# A nanobody at the surface of a Burkholderia cupin

A lone tryptophan sat in a loop at our site, among strands rich in arginines and aromatic side chains. The target was a cupin domain-containing protein from Burkholderia, possibly just one domain of it. Nothing here was tested at the bench: structures and binding effects alike were computed.

The target sequence: MQIVDVLGIAGQIDVRYFNRVVARSGDQVVRMSVMTEPFGWHRHDNADEVFVGIDGTLVLEVLEGDAVACVRLQRGQLATVPRGTVHRTRPEGGRSVNLTVESADASTEWCDGPAT

The starting nanobody: EVQLVESGGGLVQPGGSLRLSCAASGFTFDYYYMSWVRQAPGKGLEWIGRINYDDYTNYNPSLESLVTISRDNSKNTLYLQMNSLRAEDTATYYCARDLGGKAAGDLSFLDYWGQGTTVTVSS

Predicted structure:
């Protein structure tokens, strides 16, 4: 059994985006993300994705038709993005740290964002 | 300063095997995914695969049966084992630090690259 210090790791990250697997449970993985810039629009057709706020504020942007809905995740808050949902994430205030929980075989399809 | 130095390239006969190495320095190696990418003469970049800190791998499906990626975190070294090599595997092979993009094989998440090592498969 290994303790993973997510905040300790995050404190040593100085790149625009960092993601890695930090735990596994059955066919699910827990990933951590540290970001200072938005992650691009995408969807996962085969997996739901749980986001858990760890530090800073993570903004989840979700396409609902032609409109964008925004959800802010602060420390201790979580939300599920259902499979097939086009979304992206960005930090508010310059930097965010979050976890995700998703299937280890989750696929990613890059998408165009909202119609111009 | 992040540095990645590939080695182990050279001339190999068709059907042969080769193991490439990538020595990493200037960053905490076991925090990051690491990727291998190749470029055949006159062709575009082709992502080979990546490996997580815990040895979990993702491969380009077209190459999965031909290659094995491994790492030794105690030596800050990434490896690419290639078997049953063919003339079409002639390329420059690069290692790269991978920021962990959700789509494996997205080259835009490879932020530091080595200089490359050349493999020539020739009879």
């Amino acid at each position: 059994m290994q303790i993973v210090d997510v905040l300790g790791i995050a404190g040593q990250i100085d790149v625009r985006y960092f993601n890695r697997v930090v735990a596994r449970s059955g066919d699910q993985v827990v990933r951590m993300s540290v970001m200072t810039e938005p992650f691009g629009w995408h969807r996962h057709d085969n997996a739901d994705e749980v986001f858990v706020g760890i530090d800073g504020t993570l903004v989840l942007e979700v396409l609902e038709g032609d409109a964008v809905a925004c959800v802010r995740l602060q420390r201790g808050q979580l939300a599920t993005v259902p499979r097939g949902t086009v979304h992206r994430t960005r930090p508010e205030g310059g930097r965010s740290v979050n976890l995700t929980v998703e299937s280890a075989d989750a696929s990613t399809e890059w998408c165009d964002g909202p119609a111009t | 300063e992040v540095q990645l130095v590939e080695s182990g390239g050279g001339l190999v006969q068709p059907g042969g095997s080769l193991r490439l190495s990538c020595a990493a320095s200037g960053f905490t190696f076991d925090y990051y995914y690491m990727s291998w990418v190749r470029q055949a003469p006159g062709k575009g970049l082709e992502w080979i695969g990546r490996i997580n800190y815990d040895d979990y791998t993702n491969y380009n499906p077209s190459l999965e049966s031909l290659v094995t990626i491994s790492r030794d975190n105690s030596k800050n070294t990434l490896y690419l084992q290639m078997n049953s090599l063919r003339a079409e595997d002639t390329a420059t092979y690069y290692c790269a630090r991978d920021l962990g993009g959700k789509a494996a094989g997205d080259l835009s998440f490879l932020d530091y690259w080595g200089q490359g090592t050349t493999v020539t498969v020739s009879s």

Numbering ran sequentially along each chain, not by an antibody scheme. Each candidate was made from the best design so far, the working design, and compared with it.

## The arginine strands and the tryptophan loop

We began with N52E in CDR2 and A103P in CDR3. Binder N52 had grazed target R20, V21 and R24, while A103 had rested against target T108 and W110. The modelled interaction got stronger, and both replacements stayed. E52 formed a salt bridge with target R24, whereas P103 made only light contact. The charge pair seemed the likelier reason, though neither replacement was tried alone.

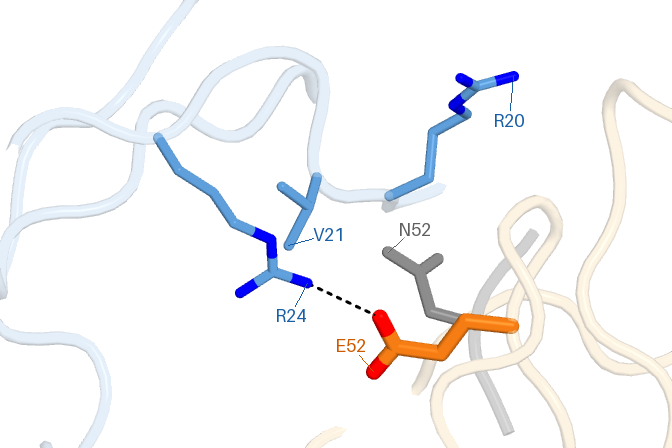
N52E beside target R20, V21 and R24, with the old side chain gray, the new one orange and the target blue. In every panel, a dashed line is a polar contact in that particular model; the description keeps to bonds found in a majority of the models.

Next came D30F and Y53F. Binder D30 had brushed target R20, and Y53 had lain against target R20 and V21, hydrogen-bonding to the latter's backbone. The predicted effect was neutral, so the working design stood. F30 remained peripheral, and F53 kept the packing without the hydrogen bond, suggesting that the hydroxyl added little.

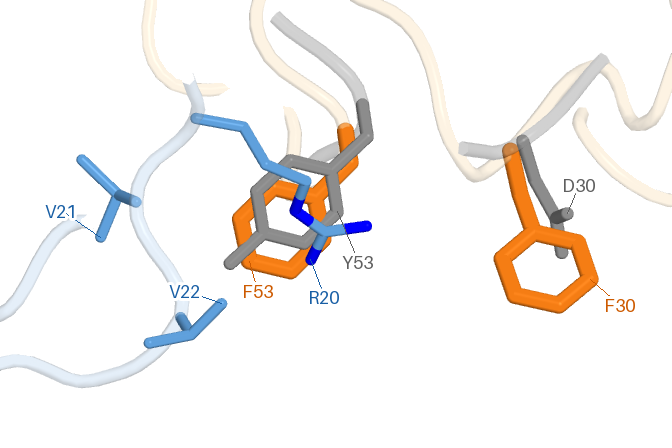
Y53F and D30F near target R20, V21 and V22.

## CDR3 and the aromatic patch

The third candidate combined L99Y, S108Q and F109D. L99 had contacted target V15 and Y17 and bonded backbone to backbone with target N19. S108 had made a backbone hydrogen bond to target R16, and F109 had nestled against target Y17 and F39. The modelled interaction got much weaker, and the candidate was dropped. No reliable pose emerged, but placing a carboxylate against aromatic rings was a plausible cost.

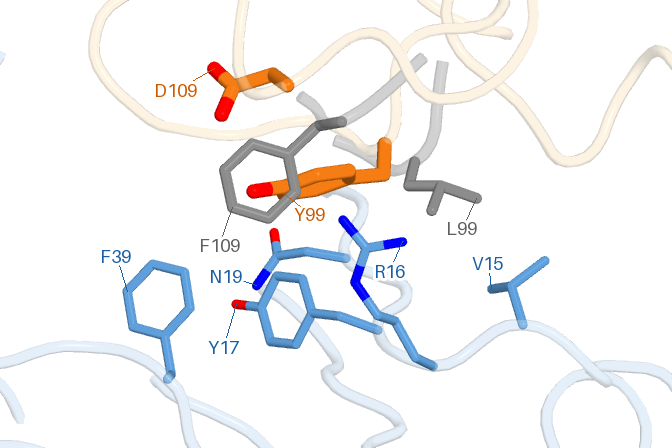
L99Y and F109D with target V15, Y17, N19 and F39.

Then we had D30E, Y53V and K102G. Binder D30 and Y53 still lay by target R20, with Y53 also holding target V21. Binder K102 had paired with target E102, close to the positive target R31. The predicted effect was positive, and all three were carried forward. E30 stayed marginal, V53 leaned on target R20, and G102 skimmed target F39 and W110. Binder P103 settled against target T108, and binder D106 hydrogen-bonded to target W110. Smaller side chains may have let the loops seat better, even at the price of a salt bridge.

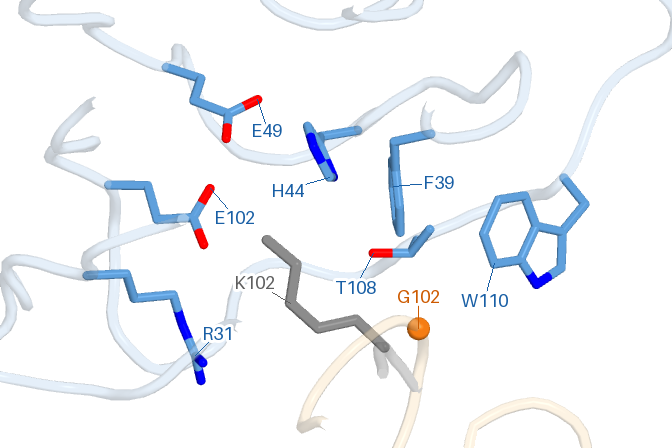
K102G among target R31, F39, E49, E102 and W110.

## CDR1 and the charged cluster

Another candidate carried Y31F, V53E and D111Y. Binder Y31 had covered I9 and Q12 on a target helix, V53 had met target R20, and D111 had just reached target V15. The predicted effect was strongly negative, and nothing was kept. Without a dependable pose, contacts could not explain why; an acid near an arginine was evidently no guarantee.

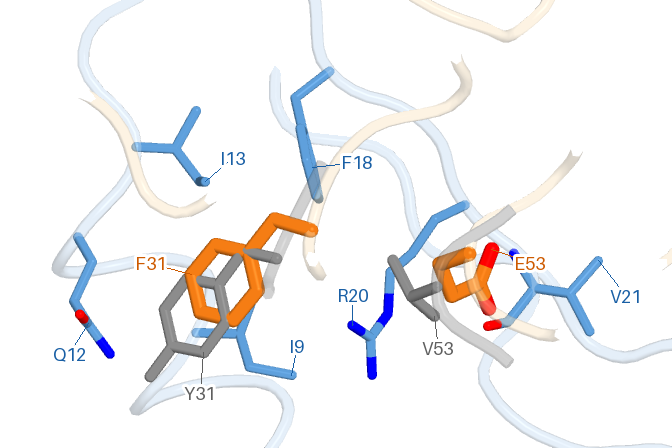
Y31F and V53E with target I9, Q12 and R20.

What about Y33D with G102R? Binder Y33 had pressed on target R20 and bonded to the backbone of target V21, while G102 had scarcely met target F39 and W110. This pair strengthened the modelled interaction and joined the working design. Binder D33 and E52 both formed salt bridges with target R31, and R102 bridged to target E49 and E102. Binder D54 gained contact with target V21, though D106 lost its hydrogen bond. Matching charges probably outweighed the nearness of binder R50 and R102 to target R31.

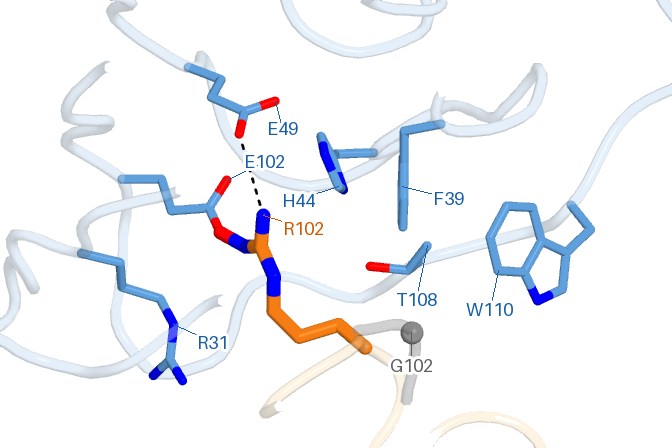
G102R among target R31, E49 and E102.

Y31Q and R102K followed. Binder Y31 had sat on target I9 and Q12, hydrogen-bonding to the latter, and R102 had engaged the target glutamates beside R31. The modelled interaction grew stronger, and both were retained. Q31 kept contact with target I9 and hydrogen-bonded to target R20. K102 preserved the salt bridges, touched target T108 and avoided target R31, while binder P103 and D106 engaged target W110. Lysine's compact charged tip may have suited this mixed cluster, although Q31 could also have contributed.

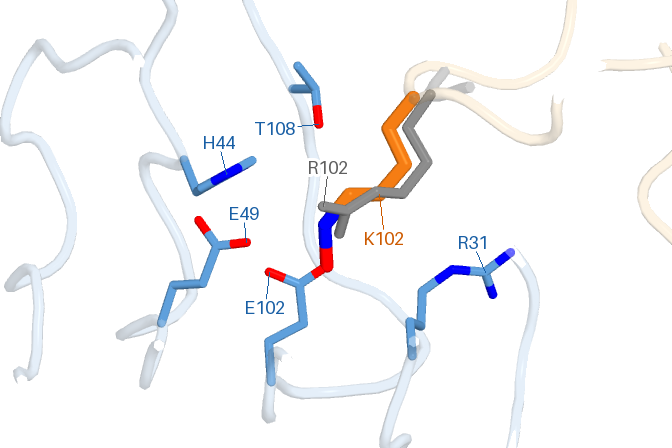
R102K with target R31, E49, E102 and T108.

## The CDR3 tip and the arginine face

The next pair was R97K and P103E. R97 had lightly touched target V15, and P103 had fitted against target T108 and W110. The predicted effect was negative, so neither stayed. K97 remained marginal, E103 kept only target T108, and binder K102 lost its contact there. Proline's rigid, nonpolar ring presumably suited the tryptophan better than a flexible acid did.

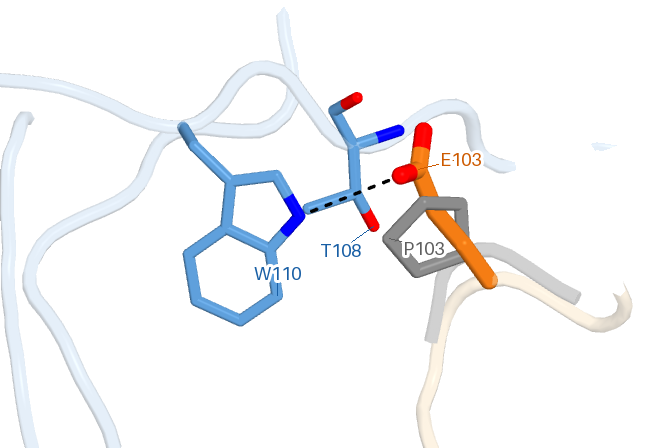
P103E beside target T108 and W110.

We turned to D33Y and V53L. D33 had paired with target R31, and V53 had rested on target R20. Here the modelled interaction weakened sharply, and the working design held. Y33 recovered its earlier contacts and L53 still met target R20, but binder positions 33 and 52 no longer bridged to target R31, nor D54 to target R24. Extra bulk and a missing charge had probably disrupted the acidic network.

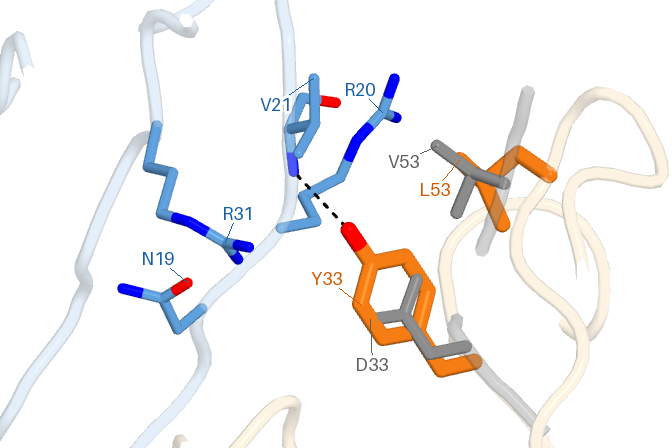
D33Y and V53L near target R20, V21 and R31.

## The strand edge and the helix

L99T came with K102Y. L99 had contacted target V15 and the backbone of N19; binder K102 had engaged target E49, E102 and T108. The result was a weaker modelled interaction, and the pair was set aside. T99 kept only the backbone bond, and Y102 lay against target F39 and T108 without salt bridges. Binder S108 and F109 let go of target R16 and Y17, respectively. Lost packing, lost charge or both could have been responsible.

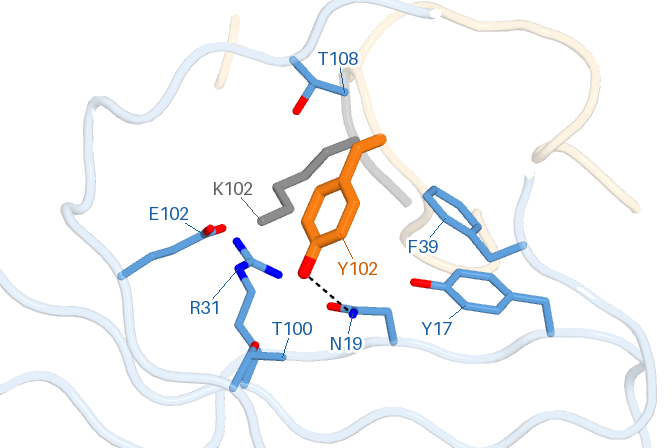
K102Y among target R31, F39, E102 and T108.

Then came Q31W and D111A. Binder Q31 had touched target I9 and bonded to target R20, while D111 had grazed target V15. The predicted effect was heavily negative, and both were discarded. W31 covered target I9 and Q12 without the hydrogen bond, A111 made no lasting contact, and binder K102 approached target R31. These modest shifts hardly explained so large a drop; D111 may have helped shape CDR3.

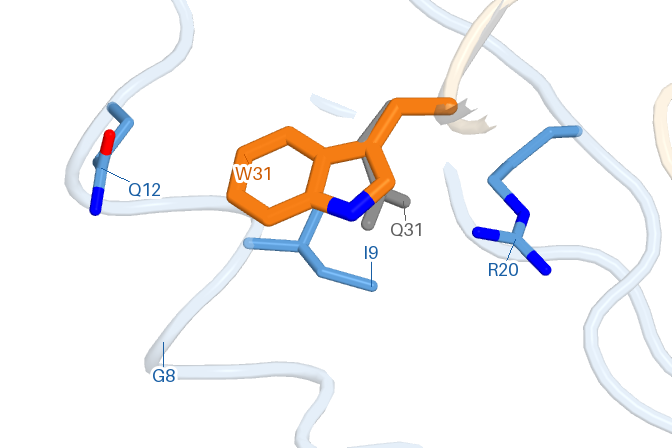
Q31W with target I9, Q12 and R20.

The following candidate joined Y32H, E52D and L99V. Y32 had lain on target F18, E52 had bridged target R24 and R31, and L99 had met target V15 and N19. The modelled interaction became far weaker, leaving the working design unchanged. H32 kept its partner, but D52 reached only target R24. V99 retained the backbone bond while shifting to target Y17, and binder P103 and S108 lost their hold on target W110 and R16. Shorter side chains seemed to lack the necessary reach.

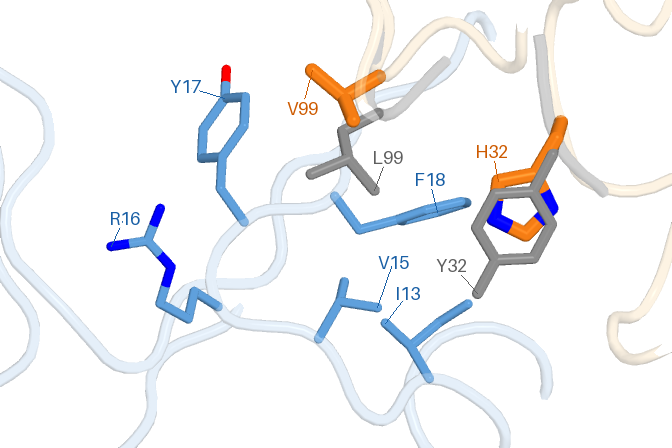
L99V and Y32H near target V15, Y17 and F18.

## CDR2 and the CDR3 glycines

Our next replacements were D54S, G101W and K102G. D54 had touched target V21 and paired with target R24, G101 had skirted target Y17 and N19, and K102 had held the target glutamates. A large negative effect was predicted, and none was adopted. The pose was uncertain. Since G102 had once appeared in an improved candidate, suspicion fell more on the bulky tryptophan or the lost acid, though the surroundings had since changed.

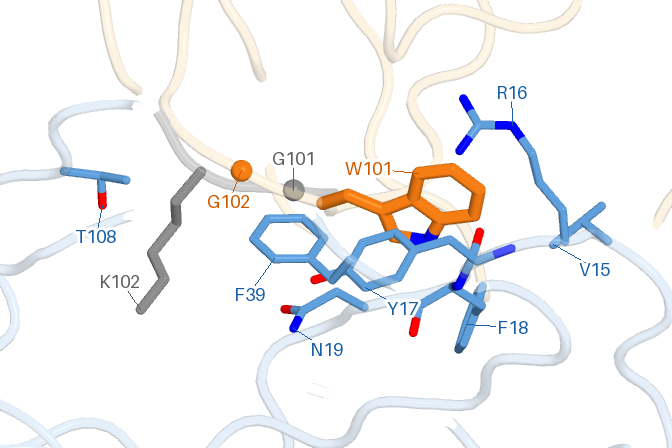
K102G and G101W laid onto the working design's pose, near target Y17, N19, F39 and T108.

V53Y and P103A restored starting residues. V53 had leaned on target R20, and P103 on target T108 and W110. The modelled interaction weakened greatly, so valine and proline stayed. Y53 hydrogen-bonded to target R20 and the V21 backbone, but A103 only brushed target T108, and binder D33 and E52 lost target R31. As with leucine, a larger residue at 53 may have disturbed the salt bridges.

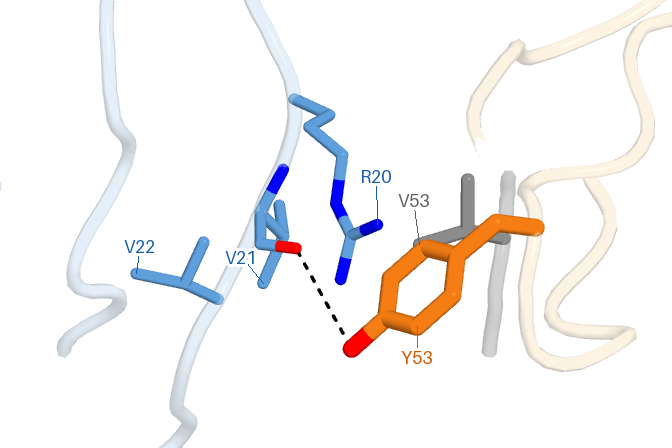
V53Y beside target R20, V21 and V22.

G100T was then paired with F109Y. G100 had passed close to target N19 and R31, and F109 had sat among target Y17, F39 and W110. The predicted effect was steeply negative, and the pair was dropped. No trustworthy pose was available to tell a crowded loop from a poorly accommodated hydroxyl.

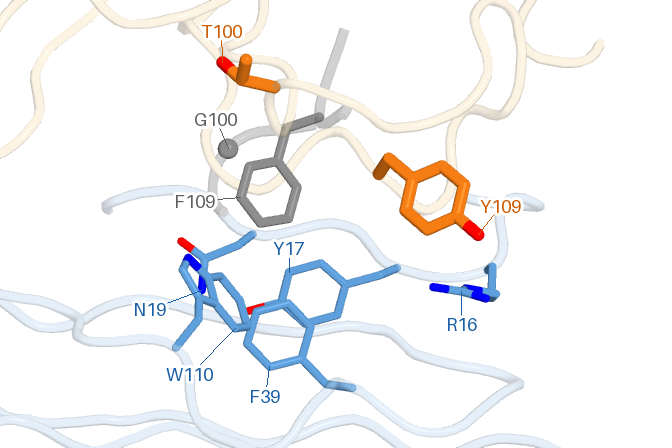
F109Y and G100T with target Y17, N19, F39 and W110.

G100T also appeared with G101V. Both glycines had lightly touched target N19, with G100 near target R31 and G101 near target Y17. The modelled interaction got much weaker, and the glycines remained. T100 bonded to the target's N19 backbone and V101 met target F39 and W110, but binder K102 lost target E49 and T108. The added side chains probably reshaped the loop at its neighbours' expense.

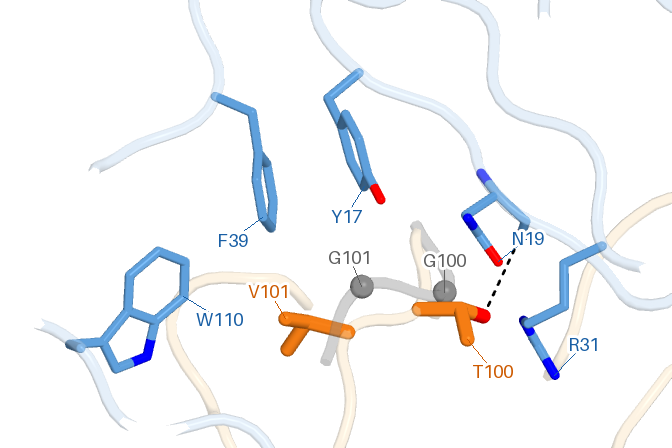
G100T and G101V near target N19, F39 and W110.

## The whole interface

The best design was the seventh candidate, with a confidently modelled interface and a predicted interaction far stronger than at the start. It carried D30E, Y31Q, Y33D, N52E, Y53V and A103P, with lysine back at 102.

Its sequence: EVQLVESGGGLVQPGGSLRLSCAASGFTFEQYDMSWVRQAPGKGLEWIGRIEVDDYTNYNPSLESLVTISRDNSKNTLYLQMNSLRAEDTATYYCARDLGGKPAGDLSFLDYWGQGTTVTVSS

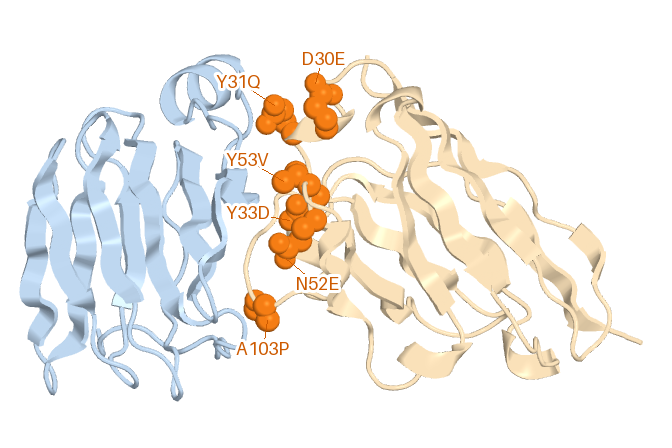
The final complex, with the target pale blue, the binder pale orange and side chains that differ from the start as orange spheres.

So what did this target want? The predictions favored acids at binder 33, 52 and 54 facing target R31 and R24, with glutamate's reach at 52, and lysine at binder 102 facing target E49 and E102. Beside target R20, they favored glutamine at 31 and a small valine at 53. In CDR3, they preferred leucine at 99 against target V15, proline at 103 against target T108 and W110, and phenylalanine at 109 in the aromatic patch.

They disfavored side chains on binder glycines 100 and 101, acids facing the target's aromatic rings, and new hydrogen bonds gained at the cost of the salt-bridge network. Because replacements always came in groups, each of these preferences remained an inference.